A minibinder for the beta subunit of DNA polymerase III

We started from a 70-residue minibinder that laid its second strand alongside a strand of the target, the DNA polymerase III beta subunit from Streptomycetaceae. Every structure and every effect on binding described here was computed, and none was measured.

The target: MKLRLPVQHMTAAVTHTARAIAARPVVPVMAGILIRTAPDGLHLAACDYEVYATDRVNAEIVDDGRILVPGRLLHDICGRLPKGADVDLEADDTRLTLTCRAARFTLPLLPVDEYPSLPALPPAVATVNGESWAEAVAQVAFTASTEATLPVLSGVRVTLNGDQLAMVATNRYRIGHRTLTVHPATGREHPEPLEALIPAKVFGDLARAYDTDRPLTLHHGNDLWGWSSTDSTFMTRTLAGEFPNAIAMVPPADGTVSAPAAELTATVQRVATANTPVLLTVDRSLLRIEAGSGDDARGRDLVEVTVDGLPDGYQIAFNPGFLSEGIKACGATEVVLHLGDRHKPATITARTSSNDLDIAEQPYRYVVMPVRLSGS

The starting binder: MKRIKKLTYKEFKELKGKNFKPLVAEEHENDDGTTTYKAKFDNFDDPDEIIQISFDDEEEYEEFLDEYFR

Predicted starting complex, target first:
């Protein structure tokens, strides 16, 4: 194998494909990036049997080949190369040599014949703006469970019906639900909704990689979910199992509290101690926020709010982390707390200019379980 | 983050029972026309340590490549 390409193009492709390499690969070859020549350029691929990444870049190919390179080592070397230069790659059966200006690096190769075949990218199902996708993922993925004992709750449930995409995740204590309008793939609209359960852990680095105004193509089929933009692809195996329809079980609210998001968040965080619950009490145009017990410091503060449909003395308690995270995730200057029975889930939405009470029409809904306090 | 332990190739060859994994061999052509040769190893017995090897000349470096990258 012998070829030349710009350092910047190689660095981008190696950075993308290295995302699919596990922190602790199960066998040595799974630490590798597969690099092969083709008539259309240089192809890179990596995987960990659950996640798959590919890229294609233009290169001046002198001699064809197929090699398996230690991926993190190659990524580290790319970060040390001058971005305005070209790099020459030359490989035999046992080693790769990279030459860039005055520098030359020699790396041992991994046994390429032991590397698995990657699955094909499944059919395109929709396209969406990358910034809109990244925002939606940031609003939902963090609400998934991080506990290994409930695998179905470690995912984001994605559904597509016509041009409407919905994302939902939960850890049983809070739910993030976001809807997006997408462009269905050319030539096909399915009569039945598409559904996939995608590992929430996969979304973090991908959200930032595709947080642009460029189109992002979504792919689904054969228990795979995929993303593509230009020549790069990323795929994950979907999770098996039945995801609960938790959002449909939220009761109607009795009334609302509208508050400045930043002030409410800051007040909750200031009052909260050692993960003790915060108690919210309505008193006319004030929301009193209290926390603490006999063993913890006690705190109390007030926020000016607009109250509708709730009596003075109405009380509800929450985990302060779940409450503040939901308020922040709305991404708005003002939020609306939709409150009812003090023992039933509450919904948080962004305040809109229309001030509609139909929360089912909100593009983002955050649902949080209240906490039961002793003697209440 | 990782500590670098610097050895000459001669000092490295004198180590017995070492549990090291080769990472990379490096050459850099200096402005005066000389070439600097280096190599790096992981230390499996101390995951926070990188072994960096220096070489006296090209002959010593080529001997190293033949031993550890083949």
């Amino acid at each position: 194998m012998k070829l030349r390409l710009p350092v910047q193009h190689m660095t981008a492709a190696v950075t993308h494909t290295a995302r699919a390499i596990a922190a602790r690969p199960v066998v040595p070859v799974m630490a590798g990036i597969l690099i092969r020549t083709a008539p259309d350029g240089l192809h890179l691929a990596a995987c960990d049997y659950e996640v798959y990444a590919t890229d294609r870049v233009n290169a001046e190919i002198v001699d064809d080949g197929r090699i398996l390179v230690p991926g993190r080592l190659l990524h580290d070397i790319c970060g040390r190369l001058p971005k305005g230069a070209d790099v020459d790659l030359e490989a035999d059966d046992t080693r790769l040599t990279l030459t860039c200006r005055a520098a030359r690096f020699t790396l041992p190769l991994l046994p390429v014949d032991e590397y698995p075949s990657l699955p094909a990218l499944p059919p395109a199902v929709a396209t969406v703006n990358g910034e809109s996708w990244a925002e939606a993922v940031a609003q939902v993925a963090f609400t998934a469970s991080t506990e290994a004992t409930l695998p179905v709750l470690s995912g984001v449930r994605v559904t597509l019906n016509g041009d409407q995409l919905a994302m939902v995740a939960t850890n049983r204590y809070r739910i993030g639900h976001r809807t997006l309008t997408v462009h269905p793939a050319t030539g096909r609209e399915h009569p039945e909704p598409l559904e996939a359960l995608i590992p929430a852990k996969v979304f973090g680095d991908l959200a930032r990689a595709y947080d642009t105004d460029r189109p992002l193509t979504l792919h689904h089929g054969n228990d795979l979910w995929g993303w593509s933009s230009t020549d790069s692809t990323f795929m994950t195996r979907t999770l098996a199992g039945e995801f609960p329809n938790a959002i449909a079980m939220v009761p109607p609210a009795d009334g609302t509290v509208s508050a400045p998001a930043a002030e409410l968040t800051a007040t909750v965080q200031r009052v909260a101690t050692a993960n003790t619950p915060v108690l919210l009490t309505v008193d006319r145009s004030l929301l009193r926020i209290e926390a603490g017990s006999g063993d913890d410091a006690r705190g109390r503060d007030l926020v000016e709010v607009t109250v509708d449909g709730l009596p003075d003395g109405y009380q509800i308690a929450f985990n302060p982390g779940f409450l503040s995270e939901g308020i922040k995730a709305c991404g708005a200057t003002e939020v609306v707390l939709h409150l009812g029975d003090r023992h039933k889930p509450a919904t948080i939405t962004a305040r809109t200019s229309s001030n509609d009470l139909d929360i089912a029409e909100q593009p983002y809904r955050y649902v949080v379980m209240p906490v039961r306090l002793s003697g209440s | 983050m990782k500590r670098i332990k610097k050895l000459t190739y001669k000092e490295f060859k004198e180590l017995k029972g070492k549990n090291f994994k080769p990472l990379v061999a490096e050459e850099h052509e200096n402005d005066d026309g000389t070439t600097t040769y280096k190599a790096k190893f992981d230390n499996f017995d101390d995951p926070d340590e990188i072994i960096q090897i220096s070489f006296d000349d090209e002959e010593e470096y080529e001997e190293f490549l033949d031993e550890y990258f083949r």

The strands paired through backbone hydrogen bonds from binder A25, E27 and E29 to target T106, R104 and A102, respectively. Binder V24 rested on a hydrophobic patch of target L73, F105 and L107. Binder E26 and E27 formed salt bridges with target R80 and R104, respectively, and binder H28 leaned on target A102. Outside the strand, binder F69 covered target T106, L107 and P108, while binder K40 sat near the like charge of target R80.

1. The L23W/E29T variant was predicted to bind far less tightly than the starting design. Binder L23 had only grazed target L73, L107 and P108, and binder E29 had held target A102 through its backbone. The variant could not be placed reliably. Tryptophan may have been too bulky for the edge of the patch, but the two replacements were not tested separately.

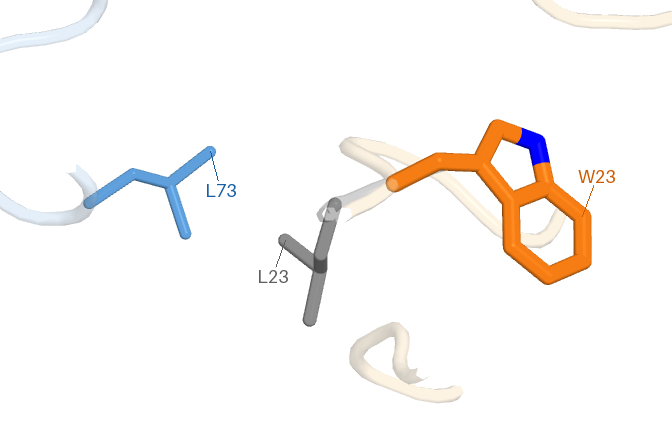
L23W is shown beside target L73, with the old side chain in gray, the new one in orange and the target in blue. Each close-up shows one of several predicted models, with close polar atoms joined by dashes; only those that persist from model to model count as bonds in the text.

2. With E26T/E27F, the modelled interaction lost a great deal of strength against the starting design. The two glutamates had paired with target R80 and R104, and no dependable pose emerged without them. Removing both negative charges probably left the strand poorly matched to those arginines.

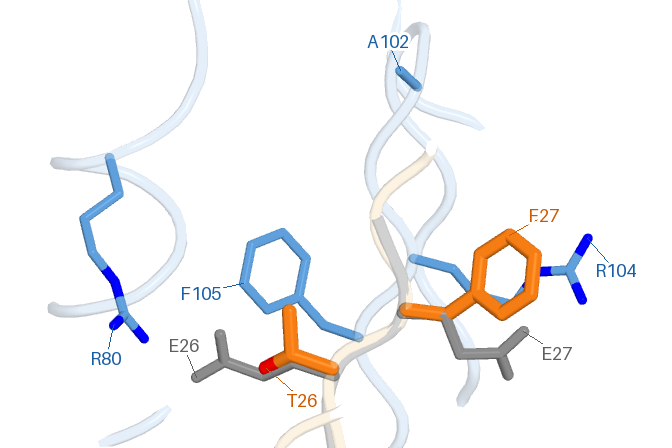
E26T/E27F is shown with target R80, A102, R104 and F105.

3. According to the prediction, V24L/E26S bound worse than the starting design. Valine had nestled against target L73, F105 and L107, whereas leucine only brushed L73, F105 and T106. Binder S26 still lay against target F105 but had no salt bridge to R80. Valine's compact, branched shape suits a strand and may have fitted better, though either replacement could have caused the loss.

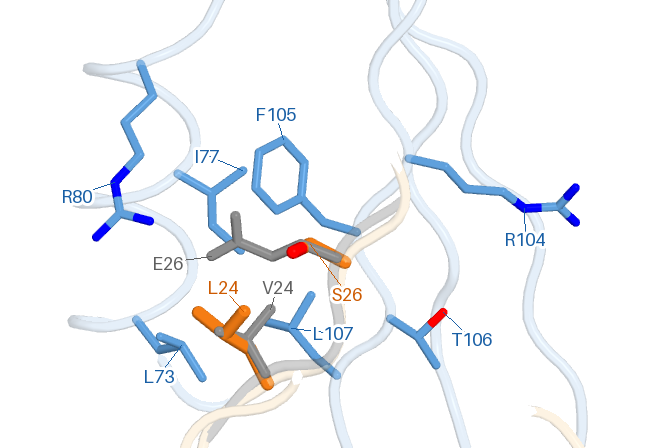
V24L/E26S is shown with target L73, R80, F105, T106 and L107.

4. Honestly, A25P/E27Y looked like a large step backward from the starting design in predicted binding. Both positions had made backbone hydrogen bonds, to target T106 and R104, and the variant found no convincing placement. Proline lacks the amide hydrogen used in strand pairing, and tyrosine cannot form a salt bridge with target R104, so both were plausible causes.

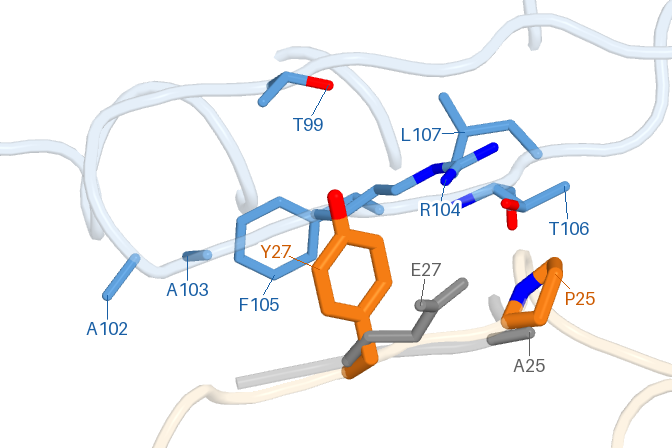
A25P/E27Y is laid onto the earlier design's pose, near target R104, F105 and T106.

5. V24A/E26D came out as strongly affinity-reducing in the computed comparison with the starting design. Its position on the target was uncertain, leaving only chemistry to reason from. Alanine offered less surface to target L73, F105 and L107, and aspartate kept the charge that had faced target R80 but had a shorter reach.

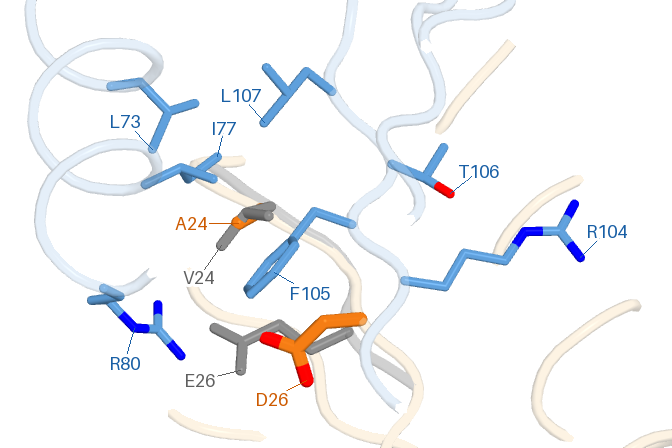
V24A/E26D is overlaid on the earlier design's pose, with target L73, R80, F105 and L107.

6. The A25Q/F69W variant was expected to bind much less tightly than the starting design, still the best design so far. It gave no trustworthy pose. Glutamine could in principle have kept the backbone bond to target T106, but both replacements added bulk near that residue, and crowding was one possible explanation.

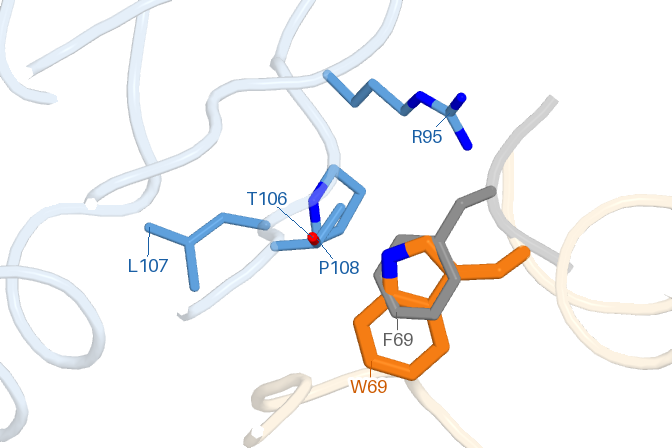
F69W is laid onto the earlier design's pose, beside target R95, T106, L107 and P108.

7. With E27D/E29R, the predicted interaction gained strength over the starting design, and both replacements were carried forward. Binder D27 kept the backbone bond, packing and salt bridge with target R104, and binder R29 kept the backbone bond to target A102. The contacts changed elsewhere: binder E62 gained a salt bridge with target R104, and binder K40 was no longer close to target R80. Perhaps the shorter aspartate let two acids share one arginine, although its effect was not isolated.

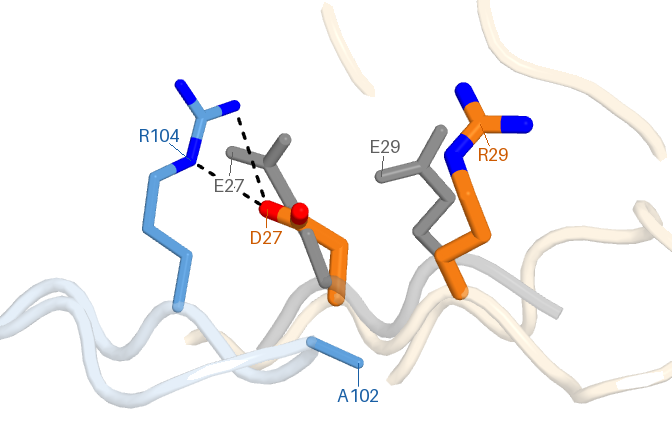
E27D/E29R is shown with target A102 and R104.

8. By the prediction, L23K/F44M bound better than the best design so far, and both replacements were kept. Binder K23 lay against target L73, as leucine had in the preceding design, presumably using the hydrocarbon part of its side chain. Binder V24 settled back against L73 too. Binder position 44, in a loop, had no lasting contact with the target before or after. These small differences did not clearly explain the gain.

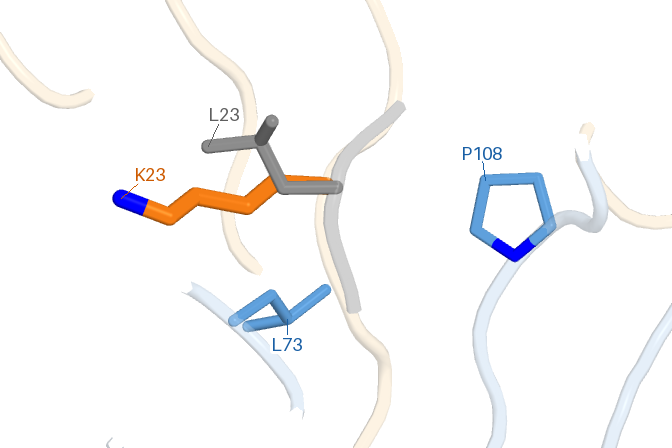
L23K is shown with target L73 and P108.

9. H28A/E62I looked, in the modelling, like a step backward from the best design so far. Binder H28 had rested on target A102, and alanine met A103 instead. Binder E62, by now only lightly touching target R104, became an isoleucine with no consistent contact. Losing the histidine ring, or an acid near the arginine, may have accounted for the decline.

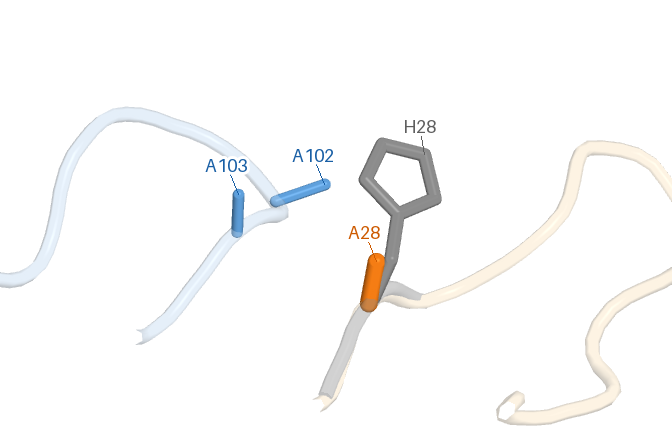
H28A is shown with target A102 and A103.

10. L65F/F69R was computed to be sharply affinity-reducing relative to the best design so far. Binder L65, on the second helix, had sat against target T106, and binder F69 had spanned target T106, L107 and P108. The variant could not be positioned with any certainty. A charged arginine was probably a poor substitute for a ring on this largely nonpolar surface, though the larger residue at 65 may also have interfered.

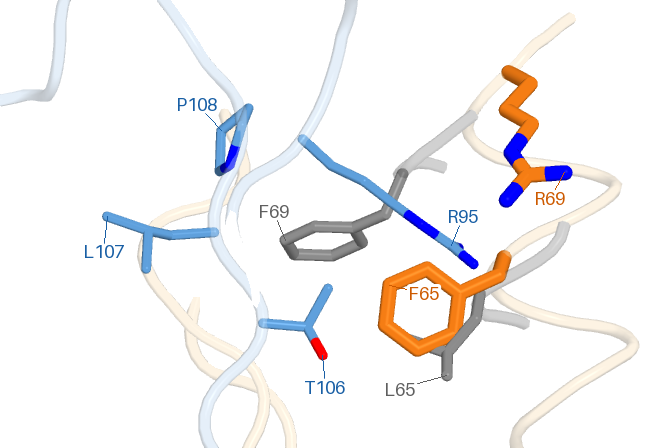
L65F/F69R is overlaid on the earlier design's pose, with target R95, T106, L107 and P108.

11. The V24A/E26Q variant was predicted to bind far less tightly than the best design so far. Binder A24 still reached target L73, but binder K23 no longer did. Binder Q26 stayed against target F105 without the salt bridge to R80. Thinner coverage of the hydrophobic patch, together with the lost charge pair, was a likely explanation.

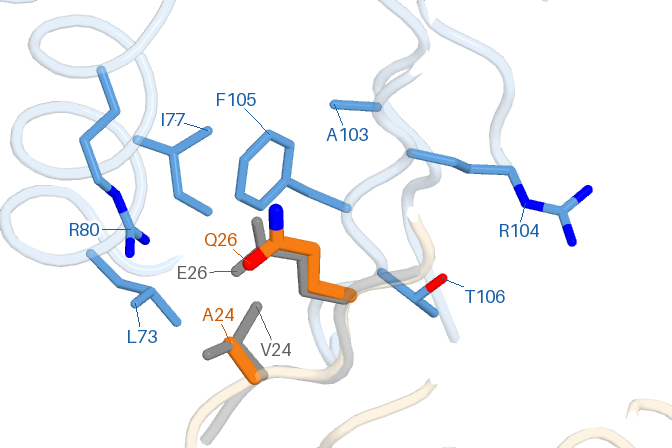
V24A/E26Q is shown with target L73, I77, R80 and F105.

12. With H28W/R70M, the computed interaction lost much of its strength against the best design so far. Tryptophan met target A103 where histidine had met A102. Binder R70 had made a backbone hydrogen bond to target T94, which methionine only skimmed, and binder F69 lost its contact with target L107. The binder's tail seemed to have loosened, but the bulky tryptophan could also have contributed.

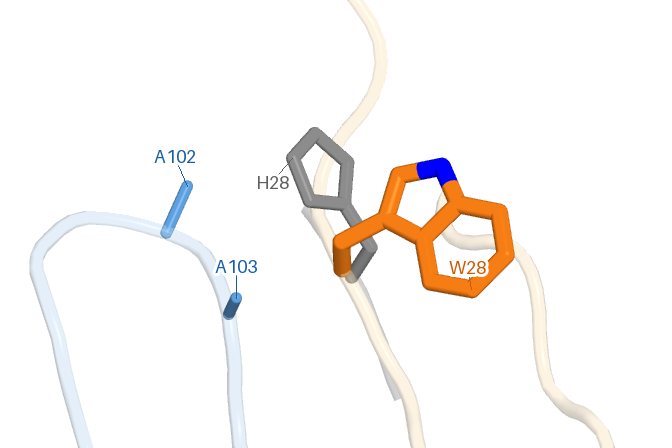
H28W is shown with target A102 and A103.

13. According to the prediction, E26N/L65S bound far worse than the best design so far. Binder N26 remained on target F105 and exchanged the R80 salt bridge for a hydrogen bond to the backbone of target R104. Binder S65 lost touch with target T106, and binder K40 was again near target R80. The new hydrogen bond apparently could not make up for the lost packing and less favorable charges.

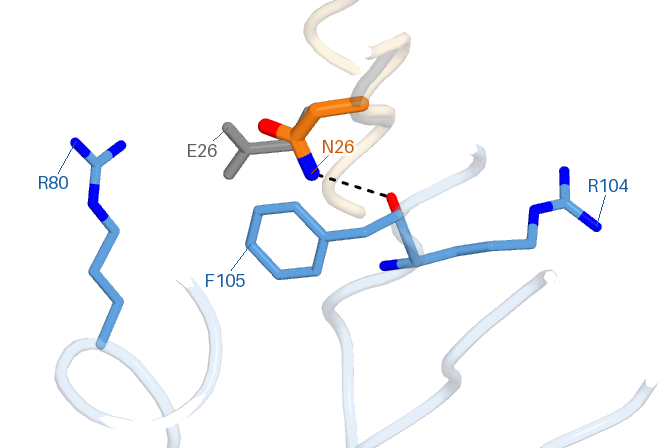
E26N is shown with target R80, R104 and F105.

14. Honestly, E26I/L65R looked like an improvement in predicted binding over the best design so far, and both replacements were kept. Binder I26 lay on target F105 with no salt bridge to R80, so that bridge was not indispensable. Binder R65 preserved the packing on target T106, binder D66 gained a salt bridge with target R95, and binder H28 added a contact with target A103. These gains, and perhaps isoleucine's fit to a strand and an aromatic neighbor, seemed to outweigh the like charges that now lay close together: binder R65 near target R95 and R104, and binder K40 near target R80.

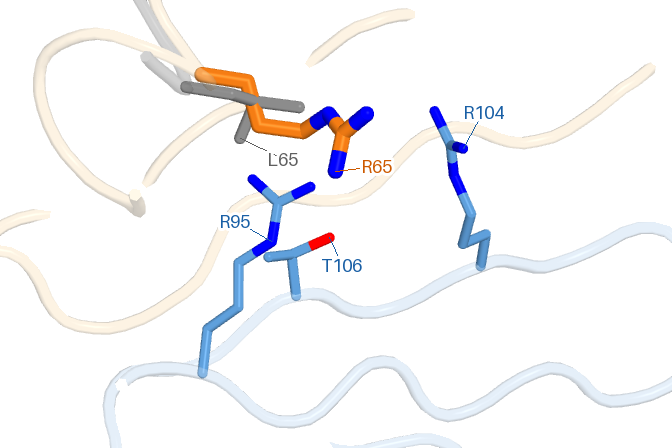
L65R is shown with target R95, R104 and T106.

That design was the best overall. It carried L23K/E26I/E27D/E29R/F44M/L65R, had a confidently modelled interface, and was predicted to bind far better than the start.

The final binder: MKRIKKLTYKEFKELKGKNFKPKVAIDHRNDDGTTTYKAKFDNMDDPDEIIQISFDDEEEYEEFRDEYFR

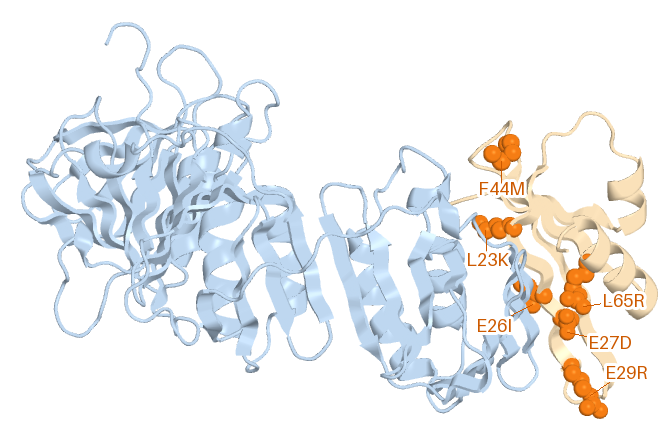
The whole final complex is shown with the target in pale blue, the binder in pale orange and the side chains that differ from the start as orange spheres.

So what did this target want from a binder? The predictions favored a strand whose positions 25, 27 and 29 paired with the backbone of target T106, R104 and A102. Along it, they favored alanine at 25, an acid at 27 for target R104, valine at 24 for target L73 and F105, and histidine at 28 over target A102 and A103. Long, basic side chains were accommodated at 23 and 29. Binder position 26 did best as glutamate or isoleucine against target F105, and every variant with another polar residue there fared worse.

Beyond the strand, the predictions favored a side chain with enough hydrocarbon at binder position 65 to reach target T106, phenylalanine at 69 over target T106 and P108, a tail within reach of target T94, and acids at 62 and 66 facing target R104 and R95. They argued against proline in the paired strand, aromatic replacements at binder positions 23, 27, 28, 65 and 69, arginine at 69, and smaller residues at 24 or 65. Because every trial changed two residues, each of these single-position preferences remained an inference.